The target is an ABM domain-containing protein from Roseobacter.

Target sequence: MGVSEPVAEVVTFRLATGVAPEEFLKAANGIAPFLRASGAVISRTLSVDADGLWTDHITWTSMSAAKTAAQELMQRPEAMPMLKAIEEGSATMRHAPIMLTMD

Starting binder: NEEIEKVKKRIEEVKDMIKVRFKMKGAFRRFFEEAAELLSEEEIEEFYELPKKQLEDLYEELEELYKKLERLEKEAQ

Here is the predicted structure of the unmutated complex.
């Protein structure tokens, strides 16, 4: 019986004009119940660098779980504040199998 | 009218979902292209059709919501 490979999902983006970091953090936390309900999130880390580039790093139990969640998130009302806050055209999403984890 | 307000709220939610899909389409195209290396051929085929279906469903829901709103407002006169 095969076990699905955990994957890293890394999204980088900028905030739309006029969105304060504090406002965005509230919006990004608004999807936490959705993410928890999936049962497939291993971890989530949200960061921003000095240039204002945000990174939402989610590790998932499988690529299939990440795919399903991404498609469903686009239909969740609680995700709209977060998604509307992202500057159009700025988001880049990548996935990769997790090869090493250190606690 | 409470029911009218619920329908109006859902209409705005659906409109937001549609707008966000177009706003994020570039990111989702890259996502689909990169994810294909990690998915089976069956999953890849489903991958391209599901977003189309979801968008069609949103437009259908929006149409039904406008019909419902019109009926409810007429009944409230």
């Amino acid at each position: 019986m095969g076990v699905s490979e955990p994957v890293a999902e890394v999204v980088t983006f900028r905030l739309a004009t006029g969105v304060a970091p504090e406002e965005f953090l509230k919006a990004a936390n608004g999807i936490a119940p959705f993410l928890r309900a999936s049962g497939a999130v291993i971890s989530r880390t949200l960061s921003v660098d000095a240039d204002g580039l945000w990174t939402d790093h989610i590790t998932w139990t499988s690529m299939s779980a990440a795919k399903t969640a991404a498609q469903e998130l686009m239909q969740r009302p609680e995700a709209m504040p977060m998604l509307k806050a992202i500057e159009e055209g700025s988001a880049t999403m990548r996935h990769a199998p997790i090869m090493l984890t250190m606690d | 009218n409470e029911e009218i307000e619920k329908v109006k709220k859902r209409i705005e939610e659906v409109k937001d979902m549609i707008k966000v899909r177009f706003k994020m389409k570039g990111a989702f195209r890259r996502f689909f292209e990169e994810a294909a290396e990690l998915l089976s051929e069956e999953e890849i085929e489903e991958f391209y059709e599901l977003p189309k279906k979801q968008l069609e469903d949103l437009y259908e829901e929006l149409e039904e919501l406008y019909k419902k709103l019109e009926r409810l407002e007429k009944e409230a006169q």

All structures and binding outcomes here are computed predictions, and none comes from an experiment.

## Round 1

Binder Gln54, on the second helix, rests against target Gln75. What does Q54D do?

Predicted affinity decreases, so the starting design remains the current lead. The model cannot place the mutant reliably, but a shorter, charged side chain may be a poor partner for Gln75.

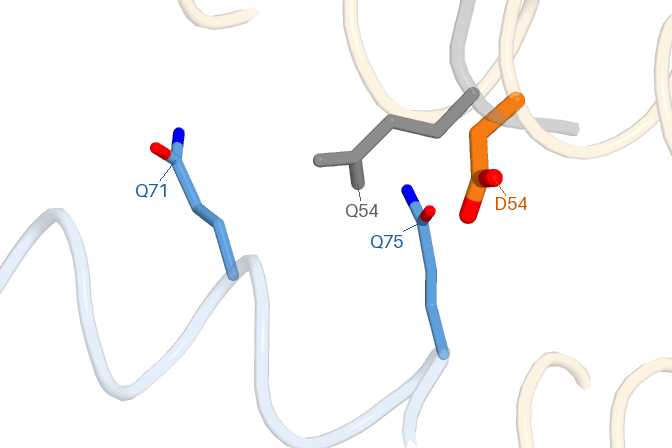
Q54D is shown with the old side chain in gray, the new one in orange, and target Gln71 and Gln75 in blue. These views use one predicted model apiece and draw its polar contacts as dashes; the discussion ignores those that don't recur across predictions.

## Round 2

Binder Arg10 grazes target Pro77, while Gln54 meets target Gln75. How does R10L + Q54E fare?

The pair is expected to reduce affinity and is dropped. No dependable pose emerges. An acid at position 54 may again be unwelcome, though the two mutations cannot be judged separately.

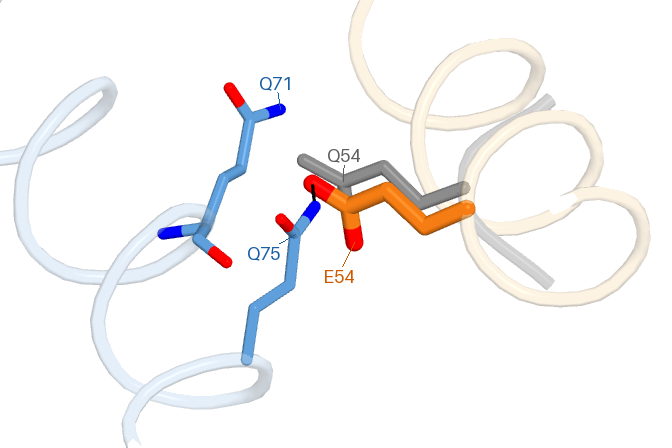
Q54E is shown with target Gln71 and Gln75.

## Round 3

Binder Phe28 lies against target Met74, and Gln54 against target Gln75. What follows from F28W + Q54D?

This design is predicted to bind more weakly than the current lead, and its placement is uncertain. Q54D was unfavorable alone, so the result says little about tryptophan.

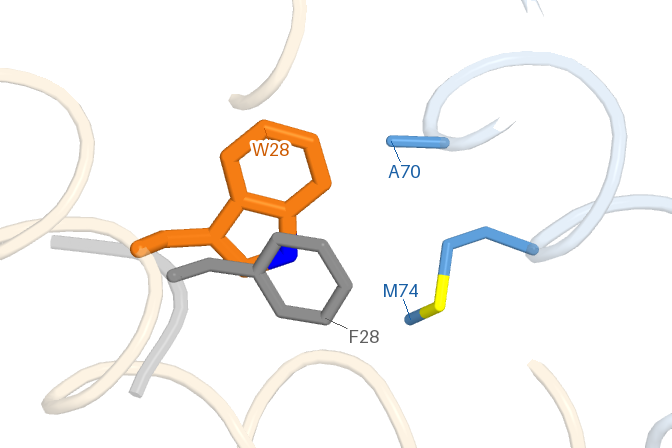
F28W appears beside target Ala70 and Met74.

## Round 4

Leu38, in the loop between the binder's helices, touches target Met63. What happens when L38G removes its side chain?

Predicted affinity is about the same, and the current lead stays. Gly38 has no lasting target contact. Binder Phe31 loses target Met63 and binder Glu34 its packing against target Arg94, while binder Val20 gains target Lys84. The leucine seems to contribute little in this design.

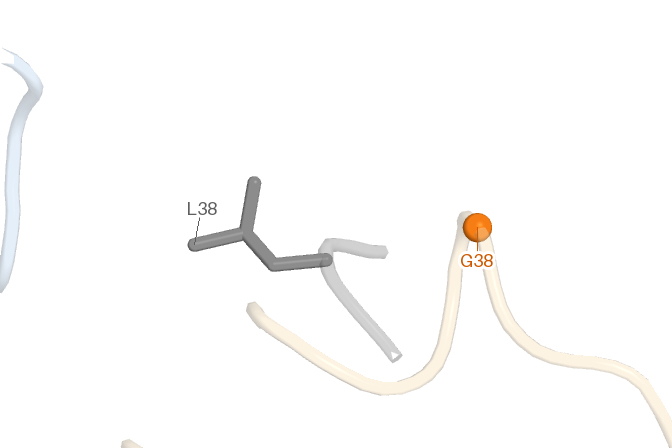
L38G is shown with the old binder laid onto the new pose and no target residue close enough to draw.

## Round 5

What if L38K puts a positive charge in place of that same leucine beside target Met63?

The mutant is about as likely to bind, by the model, and is not kept. Lys38 finds no steady partner, and binder Glu34 again loses its packing against target Arg94. Touching Met63 from here appears dispensable.

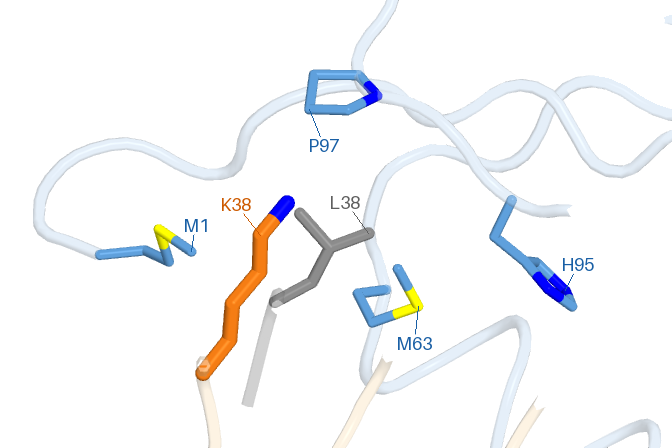
L38K is shown with target Met1, Met63, His95 and Pro97.

## Round 6

Binder Val20 sits among target Met74, Met80 and Leu83, and binder Phe47 leans on target Lys67. How does V20R + F47W compare?

It is expected to be a much weaker binder, has no reliable pose, and is discarded. Burying a charged arginine among nonpolar side chains is a plausible cause, although the larger ring at 47 could contribute.

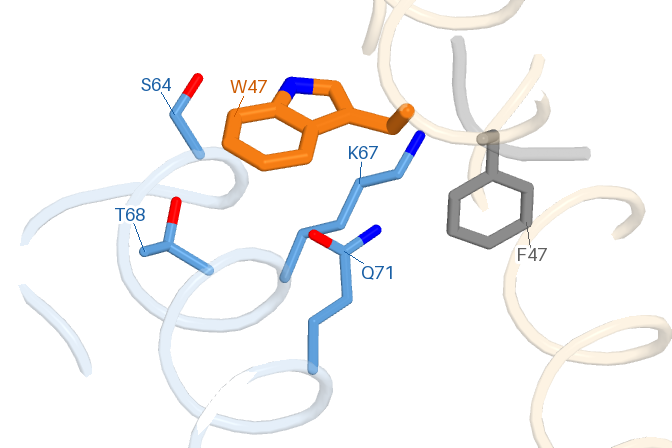
F47W is shown with target Ser64, Lys67, Thr68 and Gln71.

## Round 7

V20L keeps the binder nonpolar where valine meets target Met74, Met80 and Leu83. What does the extra carbon do?

Predicted affinity decreases, so valine stays. The new contacts are uncertain, but the space may suit only a compact side chain.

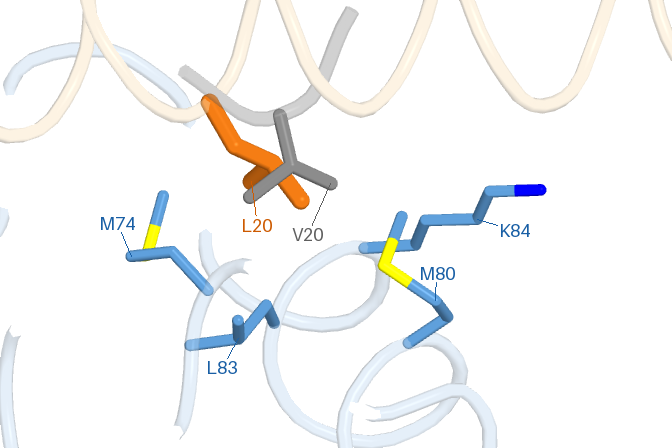
V20L appears with target Met74, Met80, Leu83 and Lys84.

## Round 8

A turn beyond Val20 and its nonpolar partners, binder Lys23 hydrogen-bonds to the target backbone at Lys84 and Ile86 and touches Glu88. What comes of V20Y + K23Y?

The design is less likely to bind, by the model, and is set aside without a trustworthy pose. A ring might crowd position 20, the lysine's hydrogen bonds might be missed, or both.

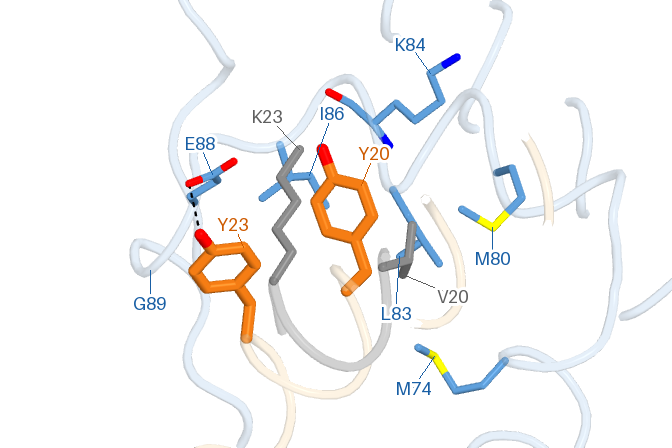
V20Y + K23Y is shown with target residues including Met74, Leu83, Lys84, Ile86 and Glu88.

## Round 9

Binder Asp16 touches target Met80 and forms a salt bridge with Lys84. What is the effect of D16N?

The mutant is predicted to bind more weakly, so aspartate remains. Its pose is unresolved, but asparagine keeps the size while removing the charge, which suggests that the salt bridge matters.

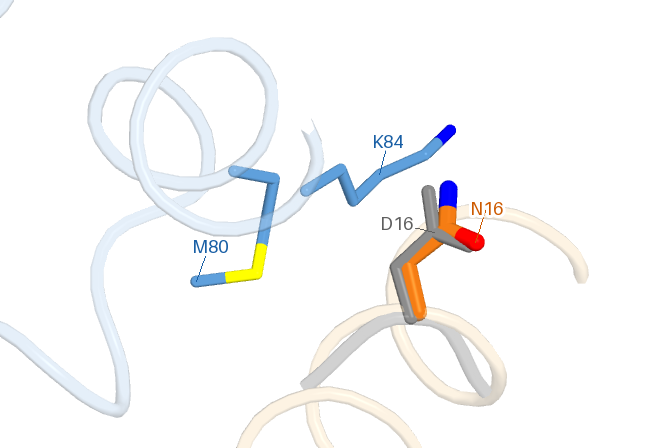
D16N is shown with target Met80 and Lys84.

## Round 10

Binder Ala27 touches target Ala91, and binder Pro51 only brushes target Gln71. How does A27F + P51S fare?

Predicted affinity increases greatly, and this design becomes the current lead. Phe27 spreads across Val11, Ala91, Thr92 and Met93 on and beside the target's strands, while Ser51 hydrogen-bonds to target Gln71. Binder Arg21 also gains a hydrogen bond to target Gln75, and binder Glu43 reaches target Lys67.

The ring probably fills space that alanine left empty, and replacing proline may steady the second helix. Neither mutation is tried alone, so the credit cannot be divided.

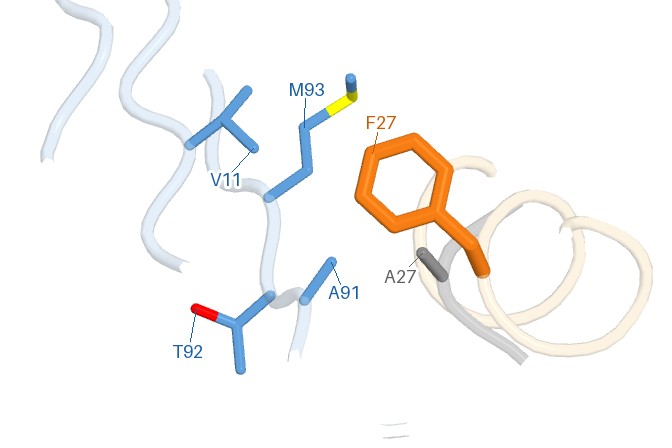
A27F is shown with target Val11, Ala91, Thr92 and Met93.

## Round 11

In the current lead, binder Phe31 contacts target Met63, Met93 and His95. What does adding a hydroxyl through F31Y do?

The mutation is expected to enhance affinity and is carried forward. Tyr31 keeps Met63 and His95 but not Met93. Binder Phe28 gains target Ala70, while binder Met17 and Phe27 lose target Pro77 and Val11, respectively. The hydroxyl may suit the polar histidine nearby, but these contacts do not clearly explain the gain.

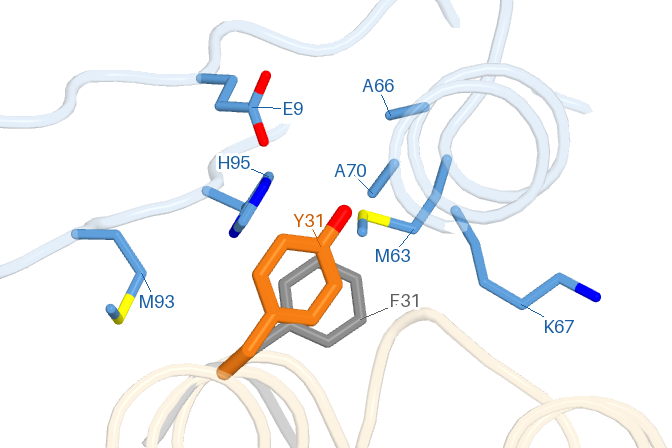
F31Y is shown with target residues including Glu9, Met63, Met93 and His95.

## Round 12

Glu13, on the binder's first helix, lies against target Pro77. What happens with E13F?

Predicted affinity decreases sharply, and glutamate is retained. Phe13 touches target Pro77 and Met80, but binder Asp16 loses Met80, binder Phe28 loses target Ala70, and binder Ser51 loses its hydrogen bond to target Gln71. The ring may gain its local contact by shifting the rest of the interface.

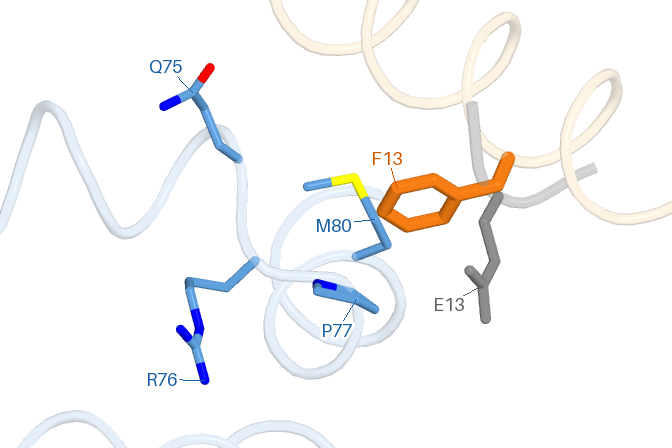
E13F appears with target Gln75, Arg76, Pro77 and Met80.

## Round 13

Binder Leu38 now touches target Met63, His95 and Pro97. How does L38V compare?

It is predicted to bind far more weakly and is not adopted. Val38 reaches only Met63. Binder Met17 and Phe27 regain target Pro77 and Val11, while binder Phe28 loses target Ala70.

Glycine and lysine were tolerated when leucine touched only Met63, so its wider reach has probably made it more valuable. Valine's branching near the backbone may also strain the loop.

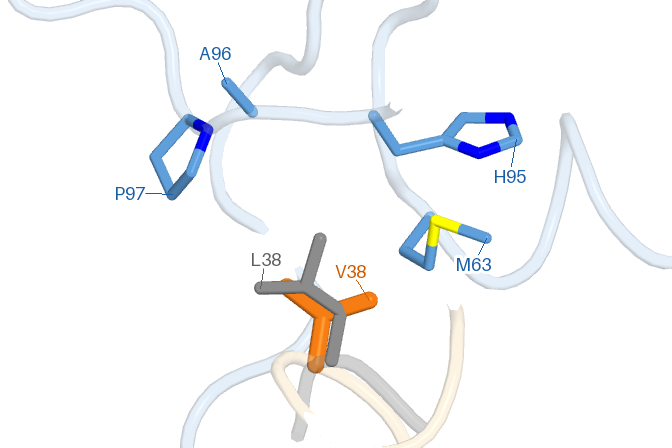
L38V is shown with target Met63, His95, Ala96 and Pro97.

## Round 14

Binder Lys23 now hydrogen-bonds to the backbone of target Leu83, Lys84 and Ile86 and lies along Glu88. What does K23L do?

The mutant is expected to be a weaker binder, so lysine stays. Leu23 keeps only the Glu88 contact, and binder Arg30 loses its hydrogen bond to the backbone of target Ala91. Lysine's amino group likely satisfies exposed carbonyls at the end of a target helix, which leucine cannot do.

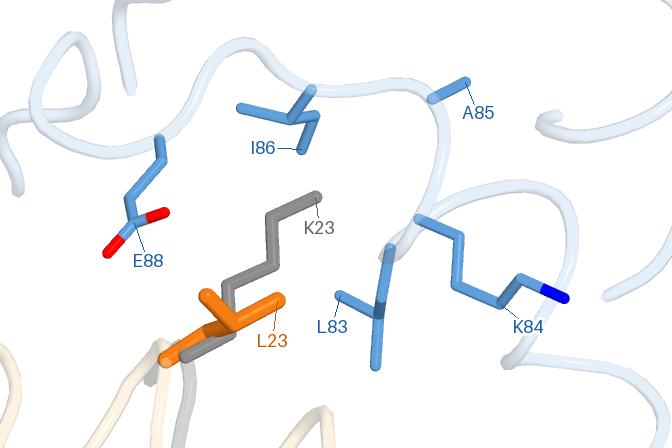
K23L is shown with target Leu83, Lys84, Ala85, Ile86 and Glu88.

## Round 15

Binder Met24 rests on target Met74. What follows from M24F?

This design is predicted to bind more tightly and becomes the current lead. Phe24 keeps Met74 and adds target Leu83 and Ile86. Binder Phe27 recovers target Val11, while binder Phe28 loses target Ala70. A broad, rigid ring probably covers this nonpolar patch more fully than flexible methionine.

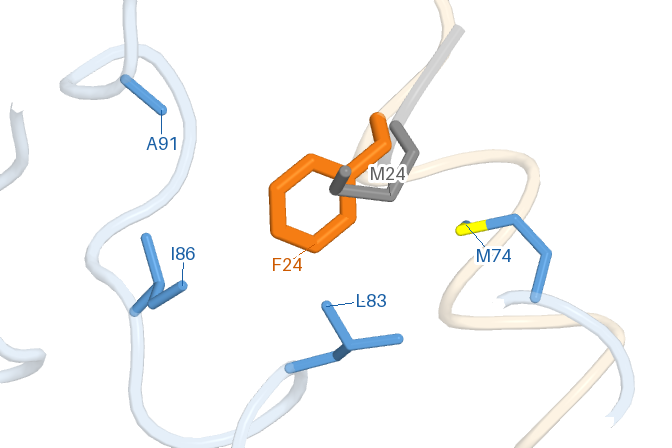
M24F appears with target Met74, Leu83, Ile86 and Ala91.

## Round 16

Binder Glu12, on the first helix, has no persistent contact with the target. What does reversing its charge with E12K do?

Predicted affinity is essentially unchanged, and the current lead stands. Lys12 also lacks a steady partner, which likely explains the indifference.

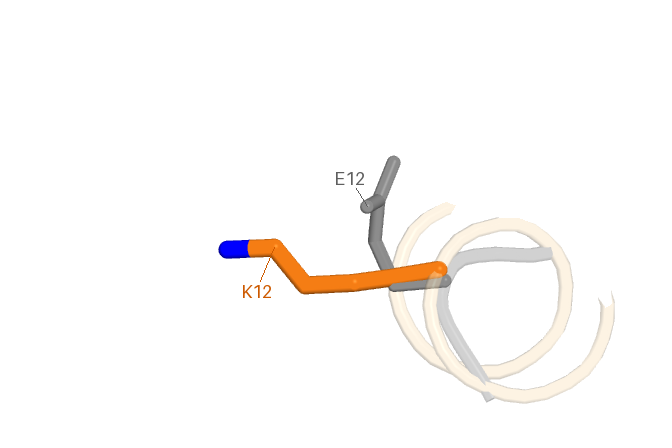
E12K is shown with no target residue near enough to draw.

## Round 17

Binder Ala35, late in the first helix, touches target Arg94. How does A35Y fare?

It is expected to bind about equally well and is not kept. Tyr35 contacts target Thr92 and Arg94 and hydrogen-bonds to the latter, but binder Phe27 loses target Val11. The gain and loss may cancel.

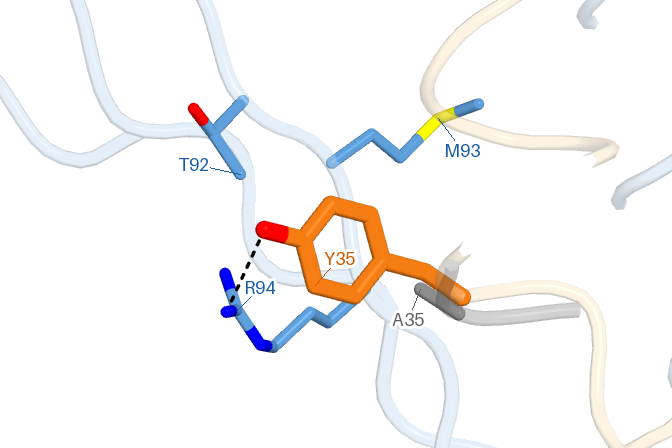
A35Y is shown with target Thr92, Met93 and Arg94.

## The resulting design

The best design overall comes from round 15. It carries M24F + A27F + F31Y + P51S and is predicted to bind far more tightly than the start, with a confidently modelled interface.

Final binder: NEEIEKVKKRIEEVKDMIKVRFKFKGFFRRYFEEAAELLSEEEIEEFYELSKKQLEDLYEELEELYKKLERLEKEAQ

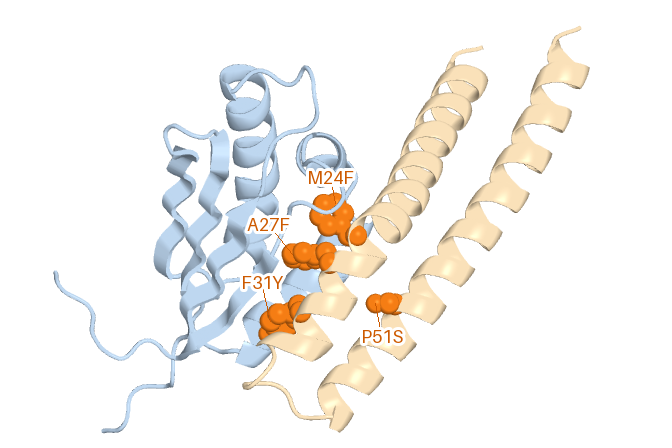
The final complex shows the target in pale blue, the binder in pale orange, and side chains that differ from the start as orange spheres.

The predictions favor a nonpolar face on the binder's first helix: compact Val20 against target Met74, Met80 and Leu83, aromatic Phe24 reaching target Ile86, and Phe27 over the target's strands. The support for Phe27 is shared with binder Ser51, which hydrogen-bonds to target Gln71. Tyrosine is preferred at binder position 31, where it hydrogen-bonds to target His95 in the final model, and leucine at 38 once it reaches His95 and Pro97.

Around that face, the predictions favor keeping binder Asp16 paired with target Lys84, Lys23 bonded to the target backbone, and neutral Gln54 beside target Gln75. They argue against larger residues at binder position 20, an acid at 54, phenylalanine at 13, valine at 38, and removing the charge at 16 or 23.